# Designing a minibinder against a HicB family antitoxin

The target is the type II toxin-antitoxin system HicB family antitoxin from Methylophilus sp. 13, possibly a single domain of it.

Target sequence: MKNVEFTIEKCCDTKQYVGIIPGISGAHSQGDSIKSLLDNLKEVCELLDVKDVLLTGQYEGAAYKMTL

Starting binder: QMKTMDELMKELKKITRTQWKKFKEKRREIKAKAKEEKGEEAEKEVAEGFEELKEEVIQFLEETAPLTEAILAMRAERLRAASKKAAKAKKSS

Here is the predicted structure of the unmutated complex.
């Protein structure tokens, strides 16, 4: 299983969370919540047929993880 | 003129919103065909459809790379500046 980091940023104007996975060709998405962002990032990774990856990220001191 | 992080994220949302919907619809169509058609030839056509969709997604990610790379760069600089400021404050005390 491969560990891949992703980023989380919040757009103050739209109040959307944006996530980017540099290690997976810059795969990215957005969501109204961090949970929604993670769900959408998972869908992007599924389109790319990515498997056996642990995604890890941080936002405001909290860690977030998702198995692909 | 220098763009802000918020401006970059807004641009990214504009160019990606419709395209992700189209990709999801195309994937749904390929899955529906796979459910209705059986056999080696049908399975091969479905596999080719998924591969073509994956290539379209990769090409789209390449098109958005200038925006995602700019966002990552601005984030990295912000983190580096924060780390440098924290180290300076510690030495001053």
């Amino acid at each position: 299983m491969k560990n891949v980091e992703f980023t989380i940023e919040k757009c103050c104007d739209t109040k959307q969370y944006v996530g980017i996975i540099p290690g997976i060709s810059g795969a990215h998405s957005q969501g109204d919540s961090i949970k929604s962002l993670l769900d959408n990032l998972k869908e992007v990774c599924e389109l790319l047929d990515v498997k056996d990856v642990l995604l890890t990220g941080q936002y405001e001191g909290a860690a977030y993880k998702m198995t692909l | 003129q220098m763009k802000t992080m918020d401006e970059l994220m807004k641009e990214l949302k504009k160019i990606t919103r419709t395209q992700w919907k189209k990709f999801k619809e195309k994937r749904r169509e390929i899955k529906a065909k796979a459910k209705e058609e059986k056999g080696e030839e049908a399975e091969k056509e479905v596999a080719e459809g998924f591969e073509e969709l994956k290539e379209e997604v990769i090409q789209f990610l390449e098109e958005t790379a200038p925006l995602t790379e700019a966002i990552l760069a601005m984030r990295a600089e912000r983190l580096r500046a924060a780390s440098k400021k924290a180290a300076k404050a510690k030495k001053s005390s």

The structures and binding effects below, however plausible, were computed rather than measured.

## Candidate 1: D6N/M9L/K24R/L79M

In the binder's first helix, D6 lay near the like-charged target D13, M9 rested on target E9, K10, C11 and V18, and K24 paired with target E43. L79, in the second helix, had no steady contact.

Predicted binding was unchanged, so the starting design remained the parent. N6 hydrogen-bonded to target D13, L9 lost target K10, and R24 kept the salt bridge. Small gains and losses may have cancelled.

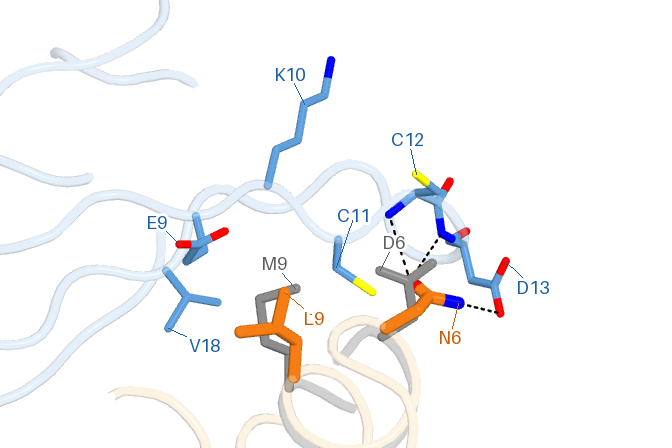
M9L and D6N near target E9–D13 and V18, with old side chains gray, new ones orange and target residues blue. Here and below, any dashes link polar atoms that lie close in one sampled model; the description keeps to bonds found in a majority of the models.

## Candidate 2: L53R/K54N/L72F/R75S

Along the second helix, L53 and K54 touched target L47 and L48, L72 covered target T7, I20 and P22, and R75 formed a salt bridge with target E9.

Computed binding went down sharply. N54 only grazed the leucines, F72 lost target I20, and S75 offered just a hydrogen bond in place of the ion pair. Putting charged R53 against a leucine probably added to the cost.

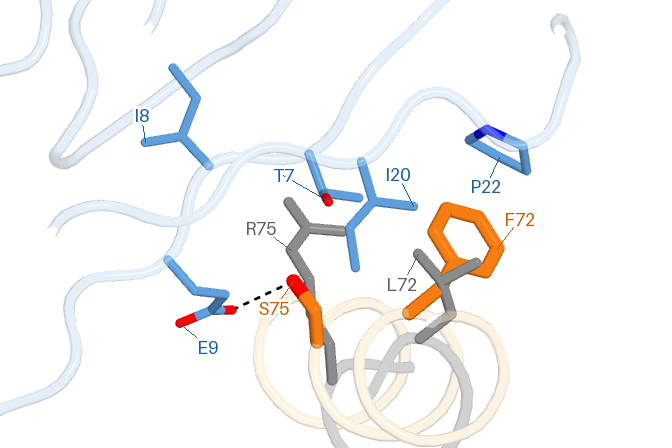
L72F and R75S beside target T7, E9, I20 and P22.

## Candidate 3: D6N/K13I/T16S/L61I

D6 sat on target C11 and C12, K13 touched only target Q16, T16 met target H28, and L61 lay against target A27 and L48.

Predicted binding improved, and this became the parent. I13 reached target C11, T14, Q16, V18 and Q30, while N6 again replaced a likely repulsion with a hydrogen bond. S16 made little contact, and I61 kept the same partners. The branched, nonpolar I13 is a plausible contributor, though it was not tested alone.

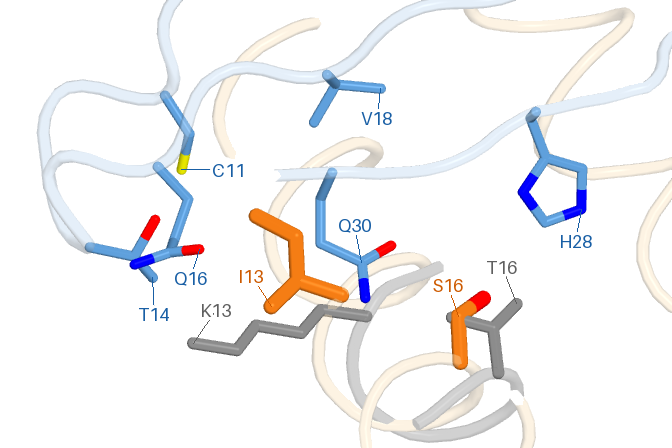
K13I and T16S with target C11, T14, Q16, V18, H28 and Q30.

## Candidate 4: L12T/F23V/R27K/T68Q

L12 and T68 both contacted target H28, with T68 also on target I20. F23 brushed target L47, and R27 bridged target E43 and E46.

The candidate was expected to be a weaker binder. Q68 kept its partners, but T12 scarcely reached the target and K27 held only target E43. Thinner packing around the histidine may explain part of the loss.

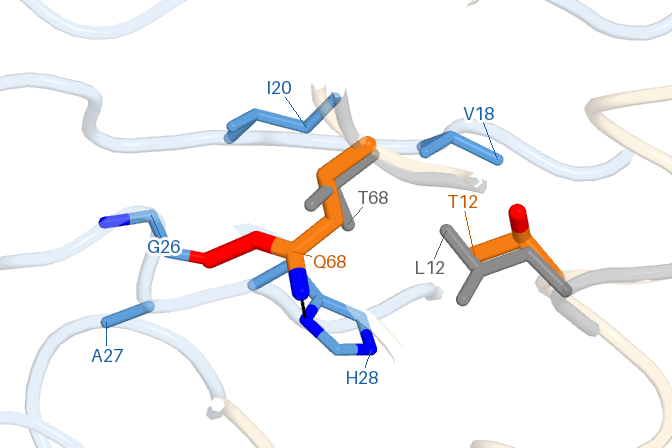
T68Q and L12T around target V18, I20 and H28.

## Candidate 5: N6Q/I13F/W20V/R27S

In the first helix, N6 bonded to target C12 and D13, and I13 filled the patch around target V18. W20 touched target V44 and the H28 backbone, while R27 paired with the two target glutamates.

The set was predicted to be neutral and was not kept. Q6 found backbone bonds, F13 lost target C11 and V18, and V20 and S27 hardly touched anything. Binder F50 picked up target L47, but the contacts do not really explain this tolerance.

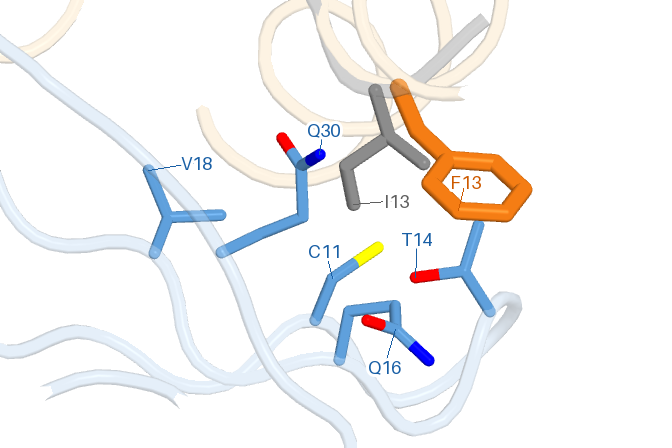
I13F among target C11, T14, Q16, V18 and Q30.

## Candidate 6: R17K/W20Q/R75H/R78K

R17 skimmed target Q16 and Q30, W20 lay by target H28 and V44, and both R75 and R78 formed salt bridges with target E9.

Predicted binding was stronger, making this the new parent. Q20 hydrogen-bonded to target S29 and the H28 backbone, and K17 settled on target Q30, which also gained a bond from binder S16. H75 hydrogen-bonded to target E9 while K78 kept the salt bridge. A better match to the polar H28–Q30 strand of the target may have helped.

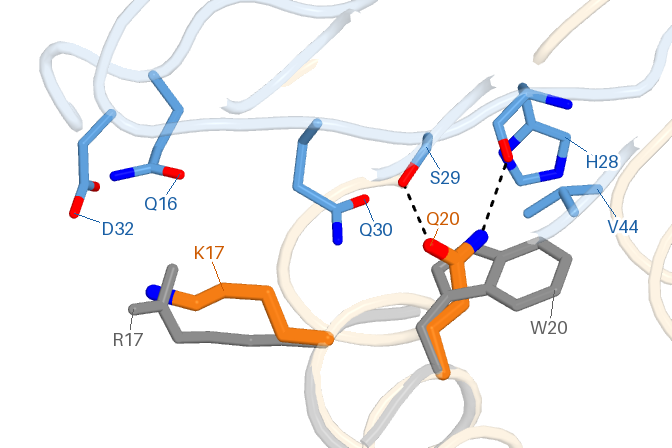
W20Q and R17K near target Q16, H28, S29, Q30 and V44.

## Candidate 7: Q20N/L53H/I58R/H75F

Q20 bonded to target H28 and S29, L53 and I58 covered target L47 and L48, and H75 bonded to target E9.

Predicted binding was greatly reduced. The shorter N20 bonded to target Q30 instead, and F75 could not hydrogen-bond. H53 still touched its leucine, but R58 barely did. Both polar and nonpolar pairings seem to have suffered.

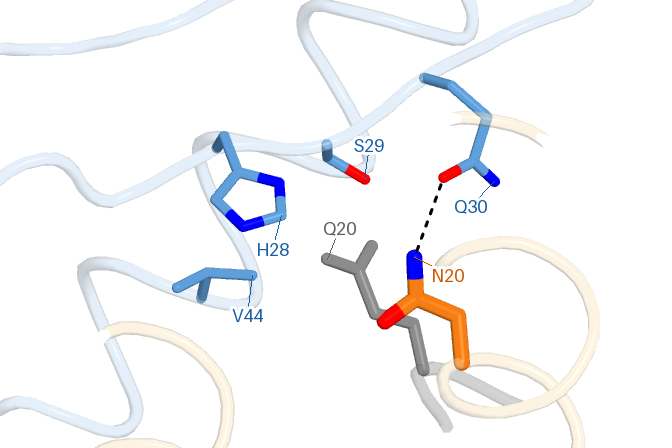
Q20N beside target H28, S29, Q30 and V44.

## Candidate 8: M5N/M9Y/Q20I/V57F

M5 and M9 rested on the target strand at E9, Q20 bonded to target H28 and S29, and V57 touched both target leucines, L47 and L48.

These changes were predicted to be strongly deleterious. Y9 added a bond to target E9, but N5 lost contact, I20 had no polar group for the strand, and F57 shifted from target L48 to V44. The lost bonds at position 20 probably mattered.

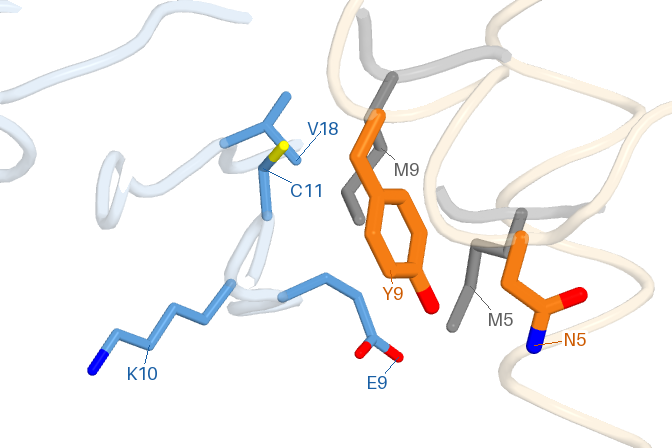
M9Y and M5N near target E9, K10, C11 and V18.

## Candidate 9: N6F/R27Q/L53V/I71L

N6 bonded to the target's C12–D13 loop, R27 paired with target E43 and E46, L53 met target L47, and I71 met target I20.

A much weaker binder was expected. F6 packed on the target cysteines without hydrogen bonds, neutral Q27 lost both salt bridges, and V53 fell almost out of reach. L71 kept its contact, which points suspicion at the other changes.

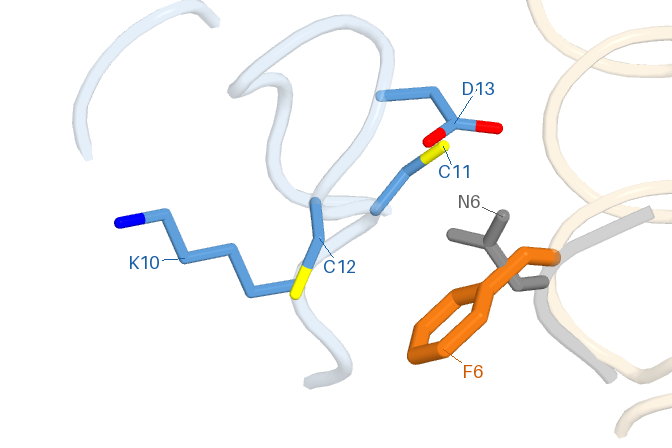
N6F against target K10–D13.

## Candidate 10: L12V/K17I/K54R/I61R

L12 touched target H28, K17 target Q30, and K54 target L48. I61 nestled against target G26, A27 and L48.

Computed binding went down. V12, I17 and R54 kept their partners, but R61 moved to target S25 and G26, and binder T64 lost its bond to target H28. A long, charged side chain likely fits poorly beside the alanine and leucine.

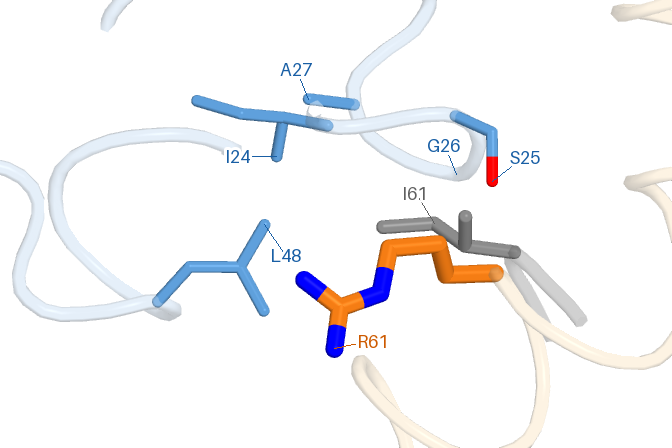
I61R near target S25, G26, A27 and L48.

## Candidate 11: M5T/I58M/F60Q/T64Q

M5 touched target E9 and I58 target L48. F60 and T64 both leaned on target H28, with T64 also hydrogen-bonding to it.

Predicted binding was weaker. Q60 bonded to the histidine while Q64 only packed there, T5 lost contact, and M58 barely met the leucine. The replacement bond apparently could not offset the lost packing.

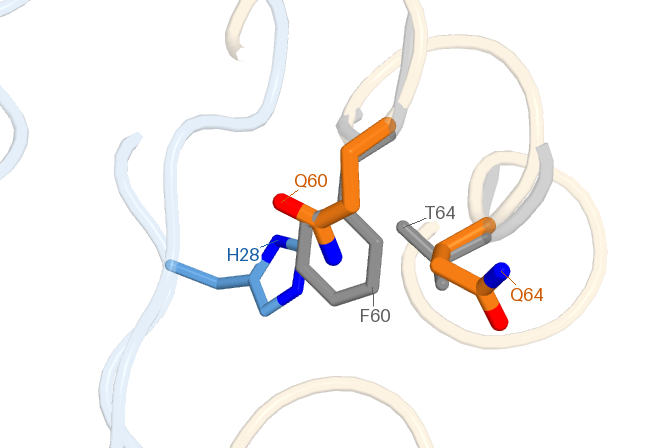
T64Q and F60Q around target H28.

## Candidate 12: R27T/L53D/K54M/I61F

All these positions faced the target's helix: R27 at E43, E46 and L47, L53 at L47, and K54 and I61 at L48.

Predicted binding fell steeply. The binder could not be placed reliably, so its new contacts are unknown. Removing a positive charge and adding a negative one near the target glutamates is a possible cause.

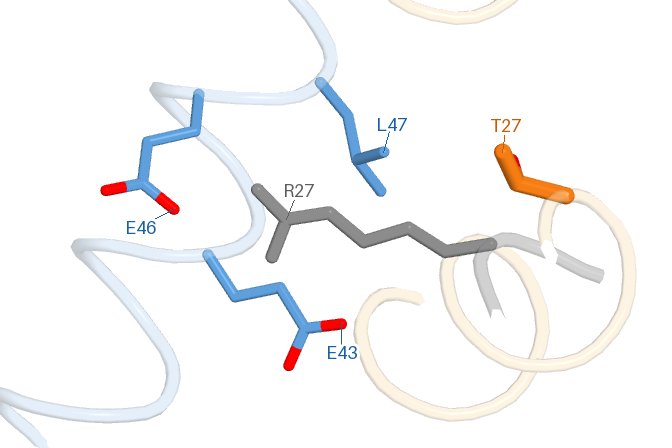
R27T overlaid on the parent's pose, beside target E43, E46 and L47.

## Candidate 13: M9F/I13V/I58L/I61L

M9 and I13 shared target C11 and V18, while I58 and I61 shared target L48.

Although chemically mild, the changes were predicted to be highly deleterious. V13 lost target C11, V18 and Q30, F9 lost target K10, and L61 left target L48, which L58 retained. Binder Q20 also lost its bond to the target H28 backbone. Shape seems to matter here as well as hydrophobicity.

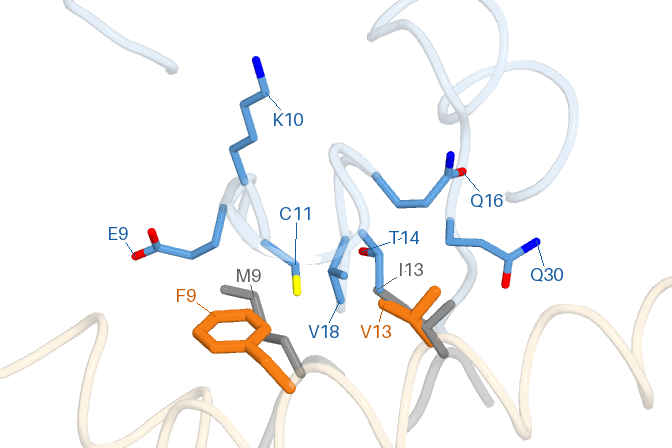
I13V and M9F near target E9, C11, T14, Q16 and V18.

## Candidate 14: F23K/I58F/F60L/T68P

F23 lightly touched target L47, I58 sat on target L48, and F60 and T68 contacted target H28.

Computed binding dropped a long way. K23, F58 and L60 made no steady contacts, and binder Q20 lost its strand bonds. P68 still touched target I20 and H28, but proline lacks a backbone NH and may have distorted the second helix.

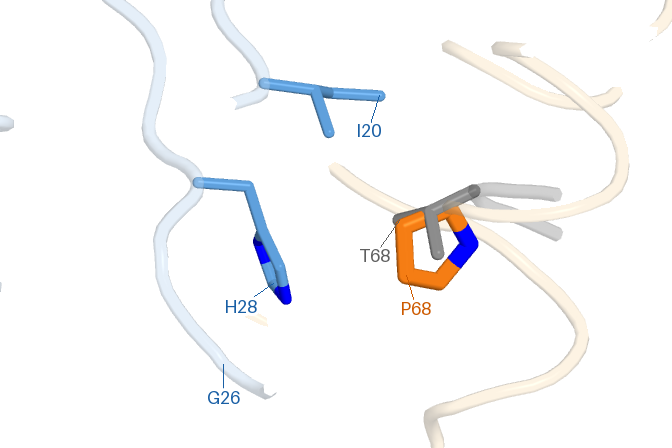
T68P beside target I20, G26 and H28.

## Candidate 15: L12R/R27E/I58K/H75S

L12 touched target H28, R27 paired with target E43 and E46, I58 covered target L48, and H75 met target T7 and E9.

Predicted binding was reduced. R12 gained hydrogen bonds along target H28–Q30, but E27 brought like charge toward the glutamates, K58 barely reached the leucine, and S75 lost target T7. Those costs presumably outweighed any gain.

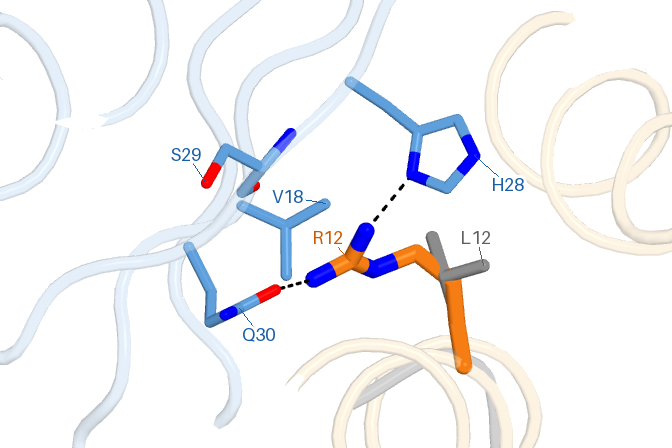
L12R with target V18, H28, S29 and Q30.

## Candidate 16: V57I/I58K/I61F/K78I

V57, I58 and I61 clustered around target L48, and K78 paired with target E9.

This candidate was expected to bind more weakly. I57 kept its partners and F61 reached target H28 and V44, but K58 again made little contact and I78 lost the salt bridge. The extra aromatic packing apparently did not compensate.

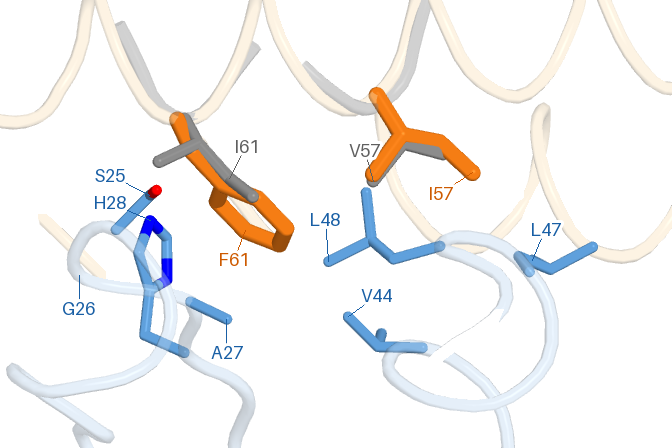
I61F and V57I near target A27, H28, V44, L47 and L48.

## What the target wants

The best design was candidate 6, carrying D6N/K13I/T16S/R17K/W20Q/L61I/R75H/R78K relative to the start.

Final sequence: QMKTMNELMKELIKISKTQQKKFKEKRREIKAKAKEEKGEEAEKEVAEGFEELKEEVIQFIEETAPLTEAILAMHAEKLRAASKKAAKAKKSS

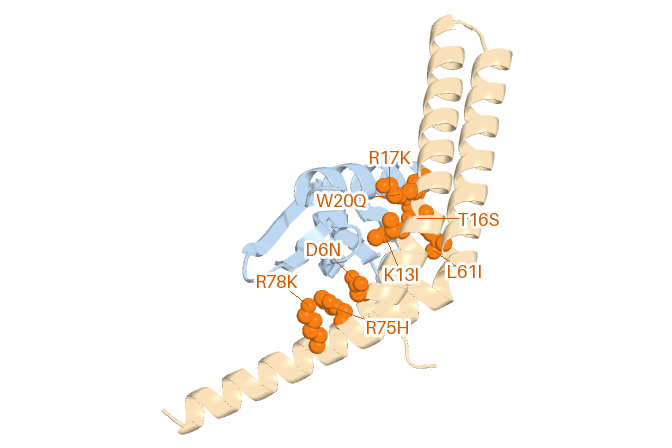
The final complex, with the target pale blue, the binder pale orange and changed side chains as orange spheres.

Changes always came in groups, so single-position preferences are inferences. The predictions favored nonpolar side chains of the right shape: binder M9 and I13 over target C11 and V18; L53, V57, I58 and I61 around target L47 and L48; and I71 and L72 on target I20. Binder L12, F60, T64 and T68 enclosed target H28.

Polar target surfaces favored hydrogen-bonding partners: binder N6 at the C12–D13 loop, S16 and Q20 along H28–Q30, and H75 at E9. Positive binder residues K10, K24 and K78 matched target D13, E43 and E9. R27 did likewise at target E43 and E46, although one candidate lost it without a predicted penalty.

The predictions argued against charges at binder positions 53, 58 and 61, an acid at 27, shrinking I13, giving up Q20's strand bonds, and proline within the second helix.